Designing a minibinder against 3-aminobutyryl-CoA ammonia lyase

How does a small protein cover a surface that is oily in some places and charged in others? This site on bacterial 3-aminobutyryl-CoA ammonia lyase sets strands bearing leucines and tyrosine beside a helix rich in acidic residues, with basic side chains nearby. Covering nonpolar groups is generally favorable, but polar groups that lose their water need new partners.

The target sequence is: MRKVSILSYNMTTADGANQDGLIPIGRQFDFIGDVETEEMILVDGDESLCLGYEDVKCYRDVYVGDMIDFKATLTNVGNTSRDCWIEVFKLATPAFREGKTDCKPGDMVWFEEPVLCTEGKVRLVVKKHLQRGAQPEGKVVDPWRPLKDFPE

The starting binder, 91 residues long, is: GRKYRVIVKAHRGGIKFFYFPLADAAHLKSDDDVKPRELRLFPLPFSPDDDGEEALDEFARKAGFRDIDELREKVRAHGGDATFVFDAEFP

Predicted structure:
């Protein structure tokens, strides 16, 4: 069973933009962290902790004014590990960034298809005694097992 | 072993580890310094399926904390956001 979480944001100057309006990659990983945490809460009832990212590819920069979707898809469940595939999509951008010269300052270009900006794999860990909620077949722990019933 | 710069990013209490070979990372003080095309992640030196809990505690100890729980508590005391940088050696 695939589980998917999506968080949508409008990028602003408060997101650490430089002079050119570029949003730093670290800020993208803030939002990536938020969407992976939501996915883990839906899966295990726990925030989890990130062990690392693999196969990260960055195709497009993210700028102030961009409309962005951060998407996490659960792809693997281990004993204490969870893998998600991460995708960062640009849905719309200020028109001037697409070369529009006759646009008003607030004009936006909405893409026919979301533009992939960043993708990669995240590996998360949920300690066994913190695993709650419904689990995929073969890895089920009683979702309401009290914490006192796990070793400390 | 090989030396790495490890960047620990916390946001709203969620904690993430980023690993860079130290030879390539001398300029990095936070993940804000990373250019998108320079981002590289390495697999952990051991399987997280069997020992993932211990791996987190070991990384926290390398960062100067008692265990991962202390690291989480320090992050929460800072309002859920923080960046920590340390260097570590892995096999």

All structures and effects on binding described here are computed, not measured. Each mutant is made from the current lead, initially the starting binder, and compared with it.

1. What happens on changing glycine 14 to histidine, at a spot in the binder's second strand that has no steady contact with the target? Computed binding goes up, and this mutant becomes the current lead. His14 nestles against target Gly33, Glu36, Leu49 and Cys50, and hydrogen-bonds to Glu36, Thr37 and the backbone of Glu47 and Ser48. The ring probably fills an empty space while giving partners to the polar groups around it.

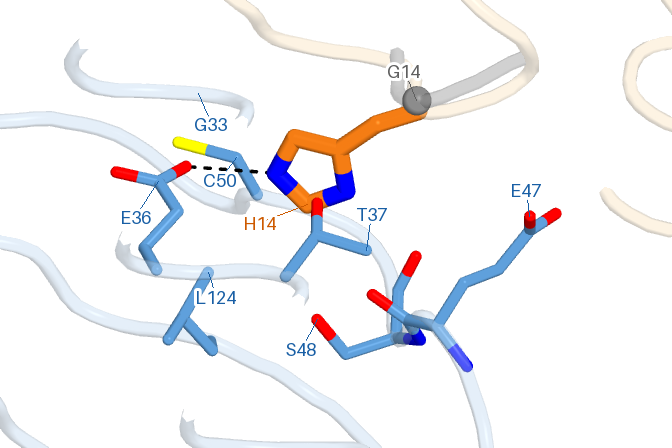
Glycine 14 to histidine, with the old residue gray, the new one orange, and target Gly33, Glu36, Thr37, Glu47, Ser48, Cys50 and Leu124 blue. Each close-up shows one of several predicted models, with close polar atoms joined by dashes; the description keeps to bonds found in a majority of the models.

2. Binder Leu39, in a loop, rests against target Phe29. What does changing leucine 39 to serine do? Computed binding stays about the same, and the lead keeps leucine. Ser39 only grazes target Val56 and Lys57, which suggests that the nonpolar contact at this position contributes little.

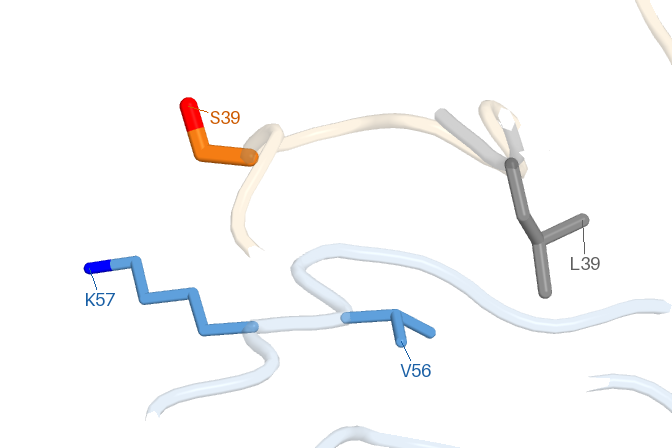
Leucine 39 to serine near target Val56 and Lys57, with the old binder laid onto the new pose.

3. In the binder's first helix, Glu53 lies against target Lys127. How does changing glutamate 53 to lysine fare? The calculation disfavors it, so glutamate stays. Lys53 still touches target Lys127, but like charges now replace opposite ones, the likely source of the penalty. Binder Phe59 also loses contact with target Leu51.

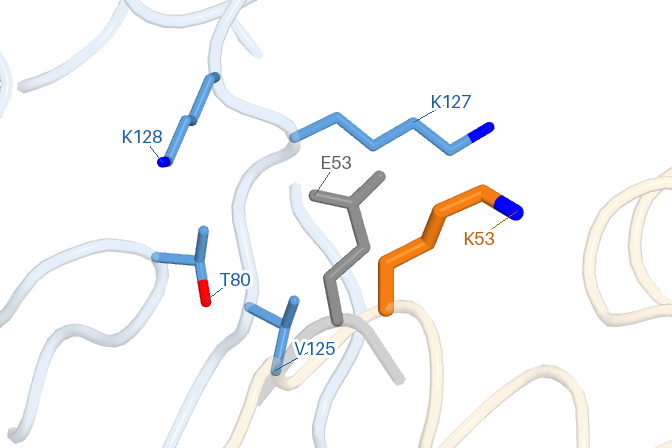
Glutamate 53 to lysine, with target Thr80, Val125, Lys127 and Lys128.

4. One turn along that helix, binder Asp57 only brushes target Lys127. What follows from changing aspartate 57 to asparagine? Computed binding goes down, and the substitution is dropped. Asn57 has no steady target contact, and a backbone hydrogen bond between binder Phe17 and target Cys50 disappears. Charges attract without close packing, so the neutral amide may give up a useful pull on the lysine.

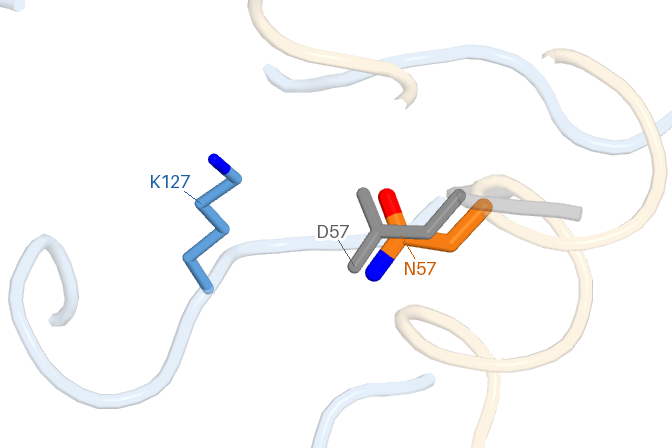
Aspartate 57 to asparagine, with target Lys127.

5. What about changing phenylalanine 42 to valine, in a binder loop where the ring just reaches target Tyr53? The calculation shows no clear preference, and the lead is unchanged. Val42 makes no lasting contact, while binder Leu41 takes over from Leu44 in touching target Glu54. The large ring appears to be dispensable.

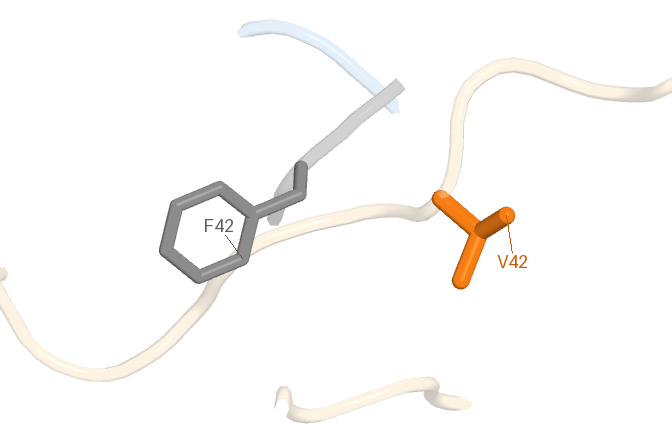
Phenylalanine 42 to valine, with the old binder laid onto the new pose and no target residue close enough to draw.

6. Binder Gly13 sits in the loop just before the second strand, in faint contact with target Glu47. Where does changing glycine 13 to arginine take the design? Computed binding falls steeply, and glycine is retained. Arg13 forms a salt bridge with Glu47, but binder His14 loses its hydrogen bonds to target Glu36 and the Ser48 backbone. Glycine may allow a backbone shape that seats the histidine, so a new salt bridge can come at a neighbor's expense.

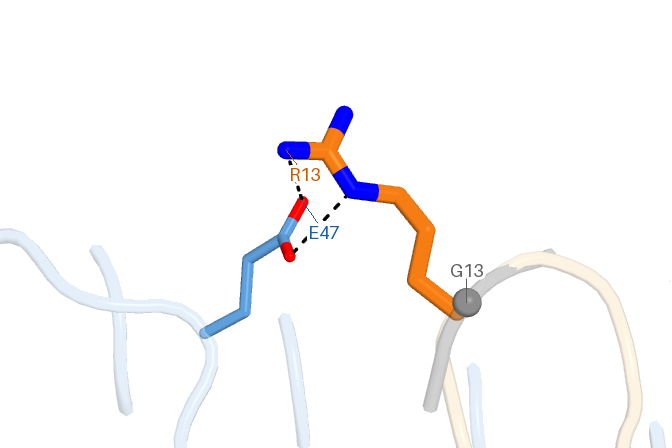
Glycine 13 to arginine, with target Glu47.

7. From the second strand, binder Phe18 presses against target Phe29 and Tyr53. What is the effect of changing phenylalanine 18 to aspartate? The mutant is strongly disfavored by the calculation and is set aside. It yields no reliable model of the complex, so its contacts are unknown. Plausibly, a short charged group both removes aromatic packing and is costly to bury.

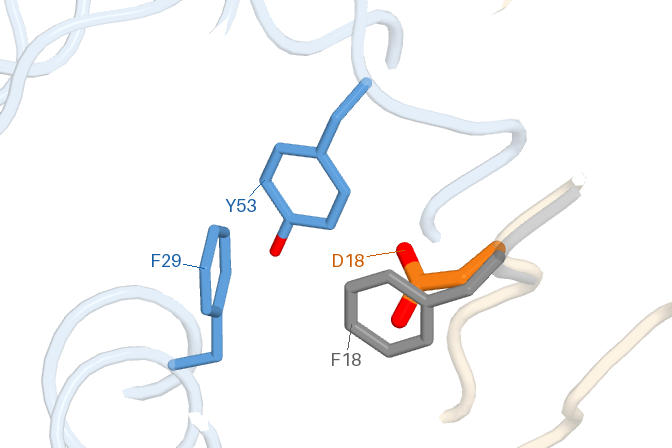
Phenylalanine 18 to aspartate, with target Phe29 and Tyr53.

8. Binder Pro48, in a loop, touches target Leu51. How does the calculation treat changing proline 48 to valine? Computed binding holds level, and proline remains. Val48 keeps the Leu51 contact and also meets target Arg123, hydrogen-bonding to it through its own backbone. These additions bring no clear gain, and the contacts alone do not say why.

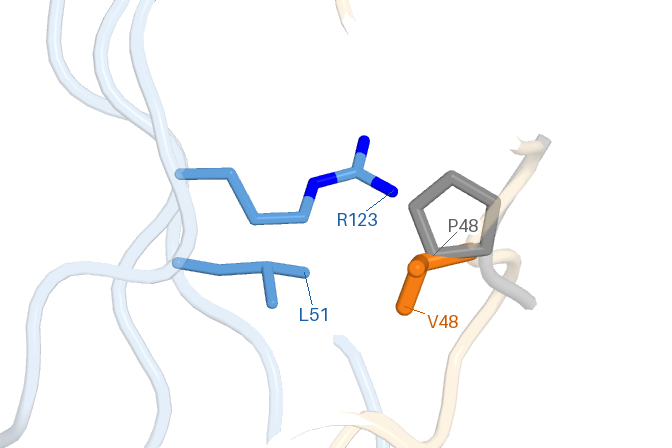
Proline 48 to valine, with target Leu51 and Arg123.

9. What comes of changing lysine 9 to histidine together with phenylalanine 42 to alanine? Binder Lys9, in the first strand, forms a salt bridge with target Asp30, while the loop residue Phe42 skims target Tyr53. The pair is favored by the calculation, and both substitutions enter the current lead. His9 hydrogen-bonds to target Asp30 and lies against Gly26, while Ala42 still only skims Tyr53. Binder Asp32 also gains contacts with target Pro24 and Gly26. The histidine's fit is a plausible explanation, but neither substitution is tested alone, so the credit belongs to the pair.

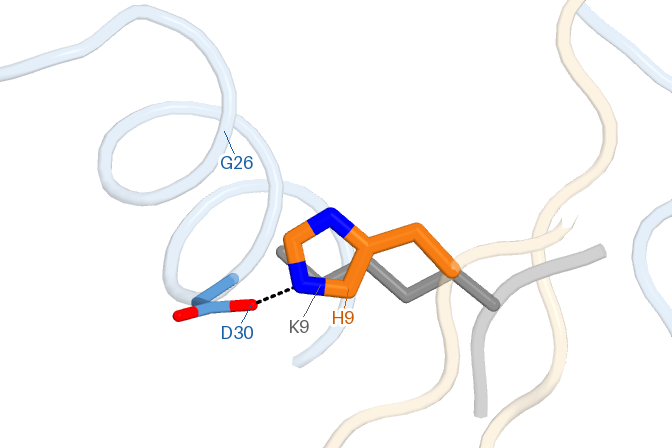
Lysine 9 to histidine, with target Gly26 and Asp30.

10. The binder's loop residue Leu41 leans on target Tyr53 and Val56. What does changing leucine 41 to serine bring? Computed binding drops sharply, so leucine stays. Ser41 hydrogen-bonds to the Tyr53 backbone but gives up the nonpolar packing, and binder His9 and Lys16 lose contact with target Gly26 and Phe29, respectively. Leu41 seems to anchor this region, unlike Leu39, where the same substitution makes little difference.

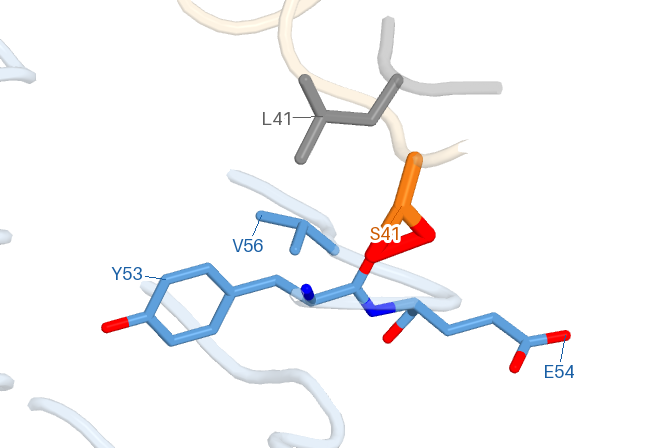
Leucine 41 to serine, with target Tyr53, Glu54 and Val56.

11. Binder Asp31, also in a loop, makes glancing contact with target Ile25 and Gly26. How does changing aspartate 31 to leucine turn out? Computed binding rises, and the mutant takes over as the current lead. Leu31 settles against target Gly26 and Phe29, and binder His9 gains a hydrogen bond to the Gly26 backbone. This nonpolar end of the target helix probably suits a hydrocarbon better than a carboxylate that prefers water.

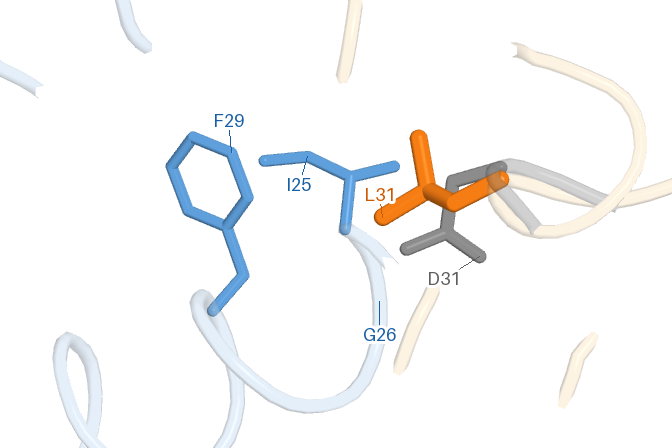
Aspartate 31 to leucine, with target Ile25, Gly26 and Phe29.

12. What happens on changing phenylalanine 46 to leucine, where a binder loop covers target Leu51? The calculation favors it, and Leu46 joins the current lead. It still touches Leu51, which binder Phe59 now reaches too. Binder Asp51 replaces Gly52 in hydrogen-bonding to target Thr80, and binder Arg76 forms a salt bridge with target Glu47. The smaller side chain may let its surroundings settle, though its own contact does not explain the gain.

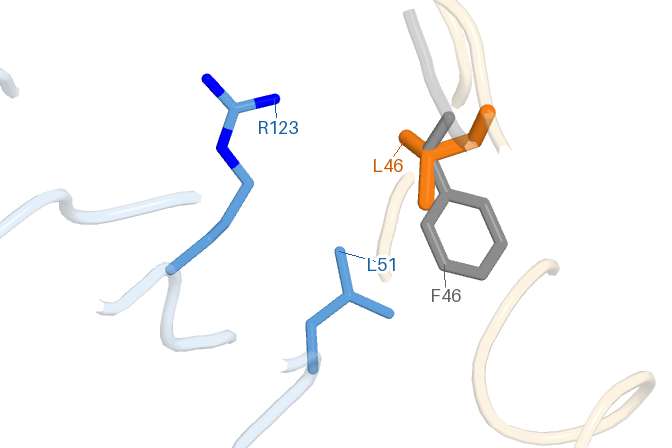
Phenylalanine 46 to leucine, with target Leu51 and Arg123.

13. Binder Asp51 makes its hydrogen bond to target Thr80 from a loop. What results from changing aspartate 51 to glutamate? Computed binding hardly moves, and the lead keeps aspartate. The longer side chain reaches target Gly78, Asn79 and Ser81 and hydrogen-bonds along that loop. Such bonds may merely replace those the same groups make with water.

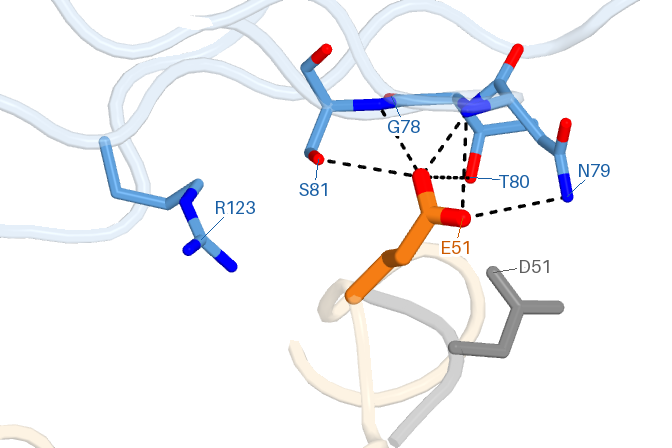
Aspartate 51 to glutamate, with target Gly78, Asn79, Thr80, Ser81 and Arg123.

14. In the second strand, binder Tyr19 hydrogen-bonds to the backbone of target Leu51. How does changing tyrosine 19 to valine compare? It is neither favored nor disfavored by the calculation, and tyrosine stays. Val19 has no steady target contact, but binder Phe17 and Ala55 now touch Leu51, perhaps making up for the lost bond.

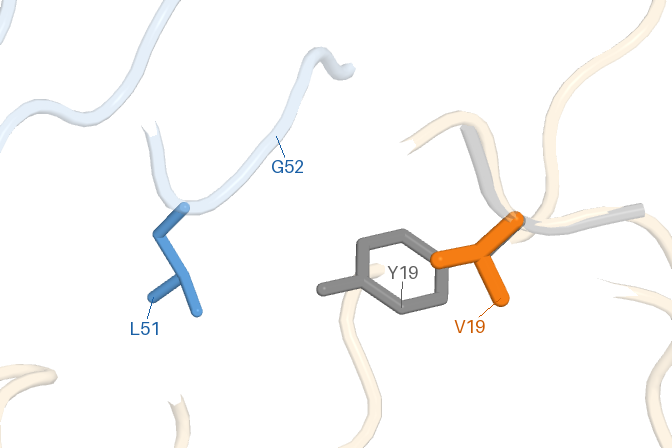
Tyrosine 19 to valine, with target Leu51 and Gly52.

15. On the same strand, binder Lys16 stretches across target Phe29, Cys50 and Tyr53. What does changing lysine 16 to glutamine do? Computed binding is essentially unchanged, so the substitution is not carried forward. Gln16 keeps those contacts and adds hydrogen bonds to Tyr53 and the Phe29 backbone. A side chain long enough to lie across this patch seems to matter more than its charge.

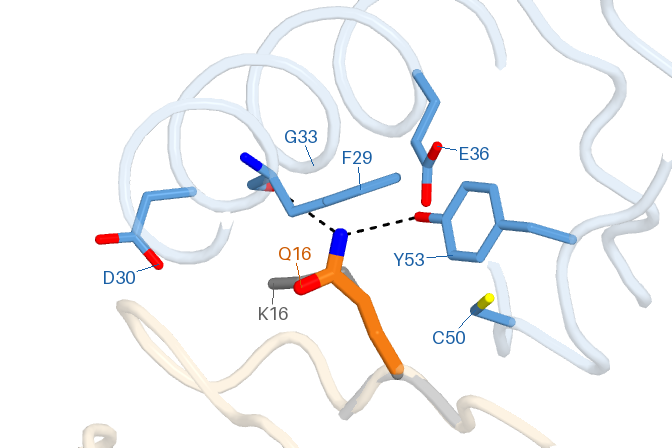
Lysine 16 to glutamine, with target Phe29, Asp30, Gly33, Glu36, Cys50 and Tyr53.

16. What if lysine 16 to glutamine is combined with alanine 88 to valine? Binder Lys16 touches target Phe29, Cys50 and Tyr53, whereas Ala88, in the binder's third strand, has no steady target contact. Computed binding again stays about level, and neither substitution is kept. Gln16 makes the same contacts as it does alone, and Val88 stays out of the interface, so the added valine appears to have little effect.

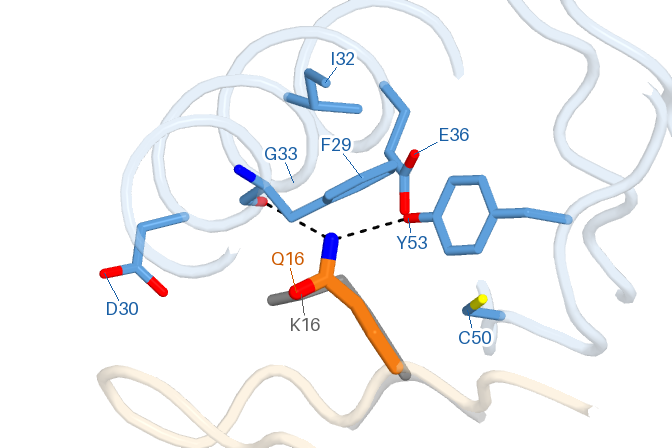
Lysine 16 to glutamine in the double mutant, with target Phe29, Asp30, Ile32, Gly33, Glu36, Cys50 and Tyr53.

The best design in the series is mutant 12, whose computed binding is far above that of the start. It carries His9, His14, Leu31, Ala42 and Leu46, and its interface is predicted with confidence.

Its sequence is: GRKYRVIVHAHRGHIKFFYFPLADAAHLKSLDDVKPRELRLAPLPLSPDDDGEEALDEFARKAGFRDIDELREKVRAHGGDATFVFDAEFP

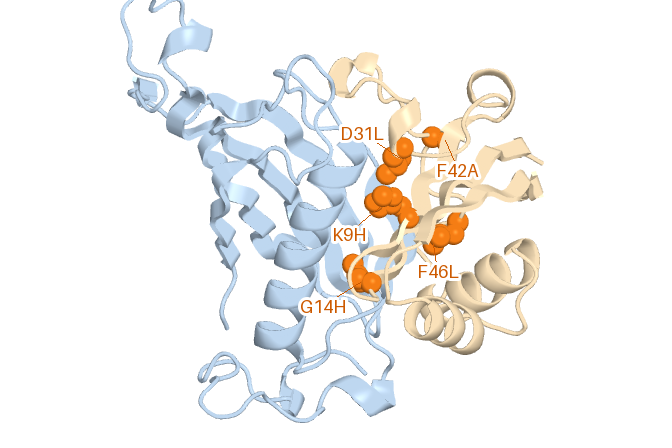
The whole final complex, with the target pale blue, the binder pale orange, and side chains that differ from the start as orange spheres.

What does this target want from a binder? The predictions favor nonpolar cover for target Phe29, Tyr53 and Val56, supplied by an aromatic ring at binder position 18 and a leucine at 41. They also prefer leucine to aspartate at binder position 31, beside target Gly26, and leucine to phenylalanine at 46, where it joins binder Leu56 and Phe59 around target Leu51.

Along the target's acidic helix, they favor side chains that both pack and hydrogen-bond: histidine at binder position 14 and, when paired with alanine at 42, histidine at 9. Near target Lys127, they favor negative charge at binder positions 53 and 57. Binder positions 16, 19, 39, 42, 48, 51 and 88 tolerate the substitutions tried.

The predictions argue against small polar residues at binder positions 18 and 41, against reversing the charge at 53 or removing it at 57, and against a bulky arginine in place of the glycine at 13. An extra hydrogen bond or salt bridge does not reliably raise computed binding, so judge each one alongside the contacts it displaces.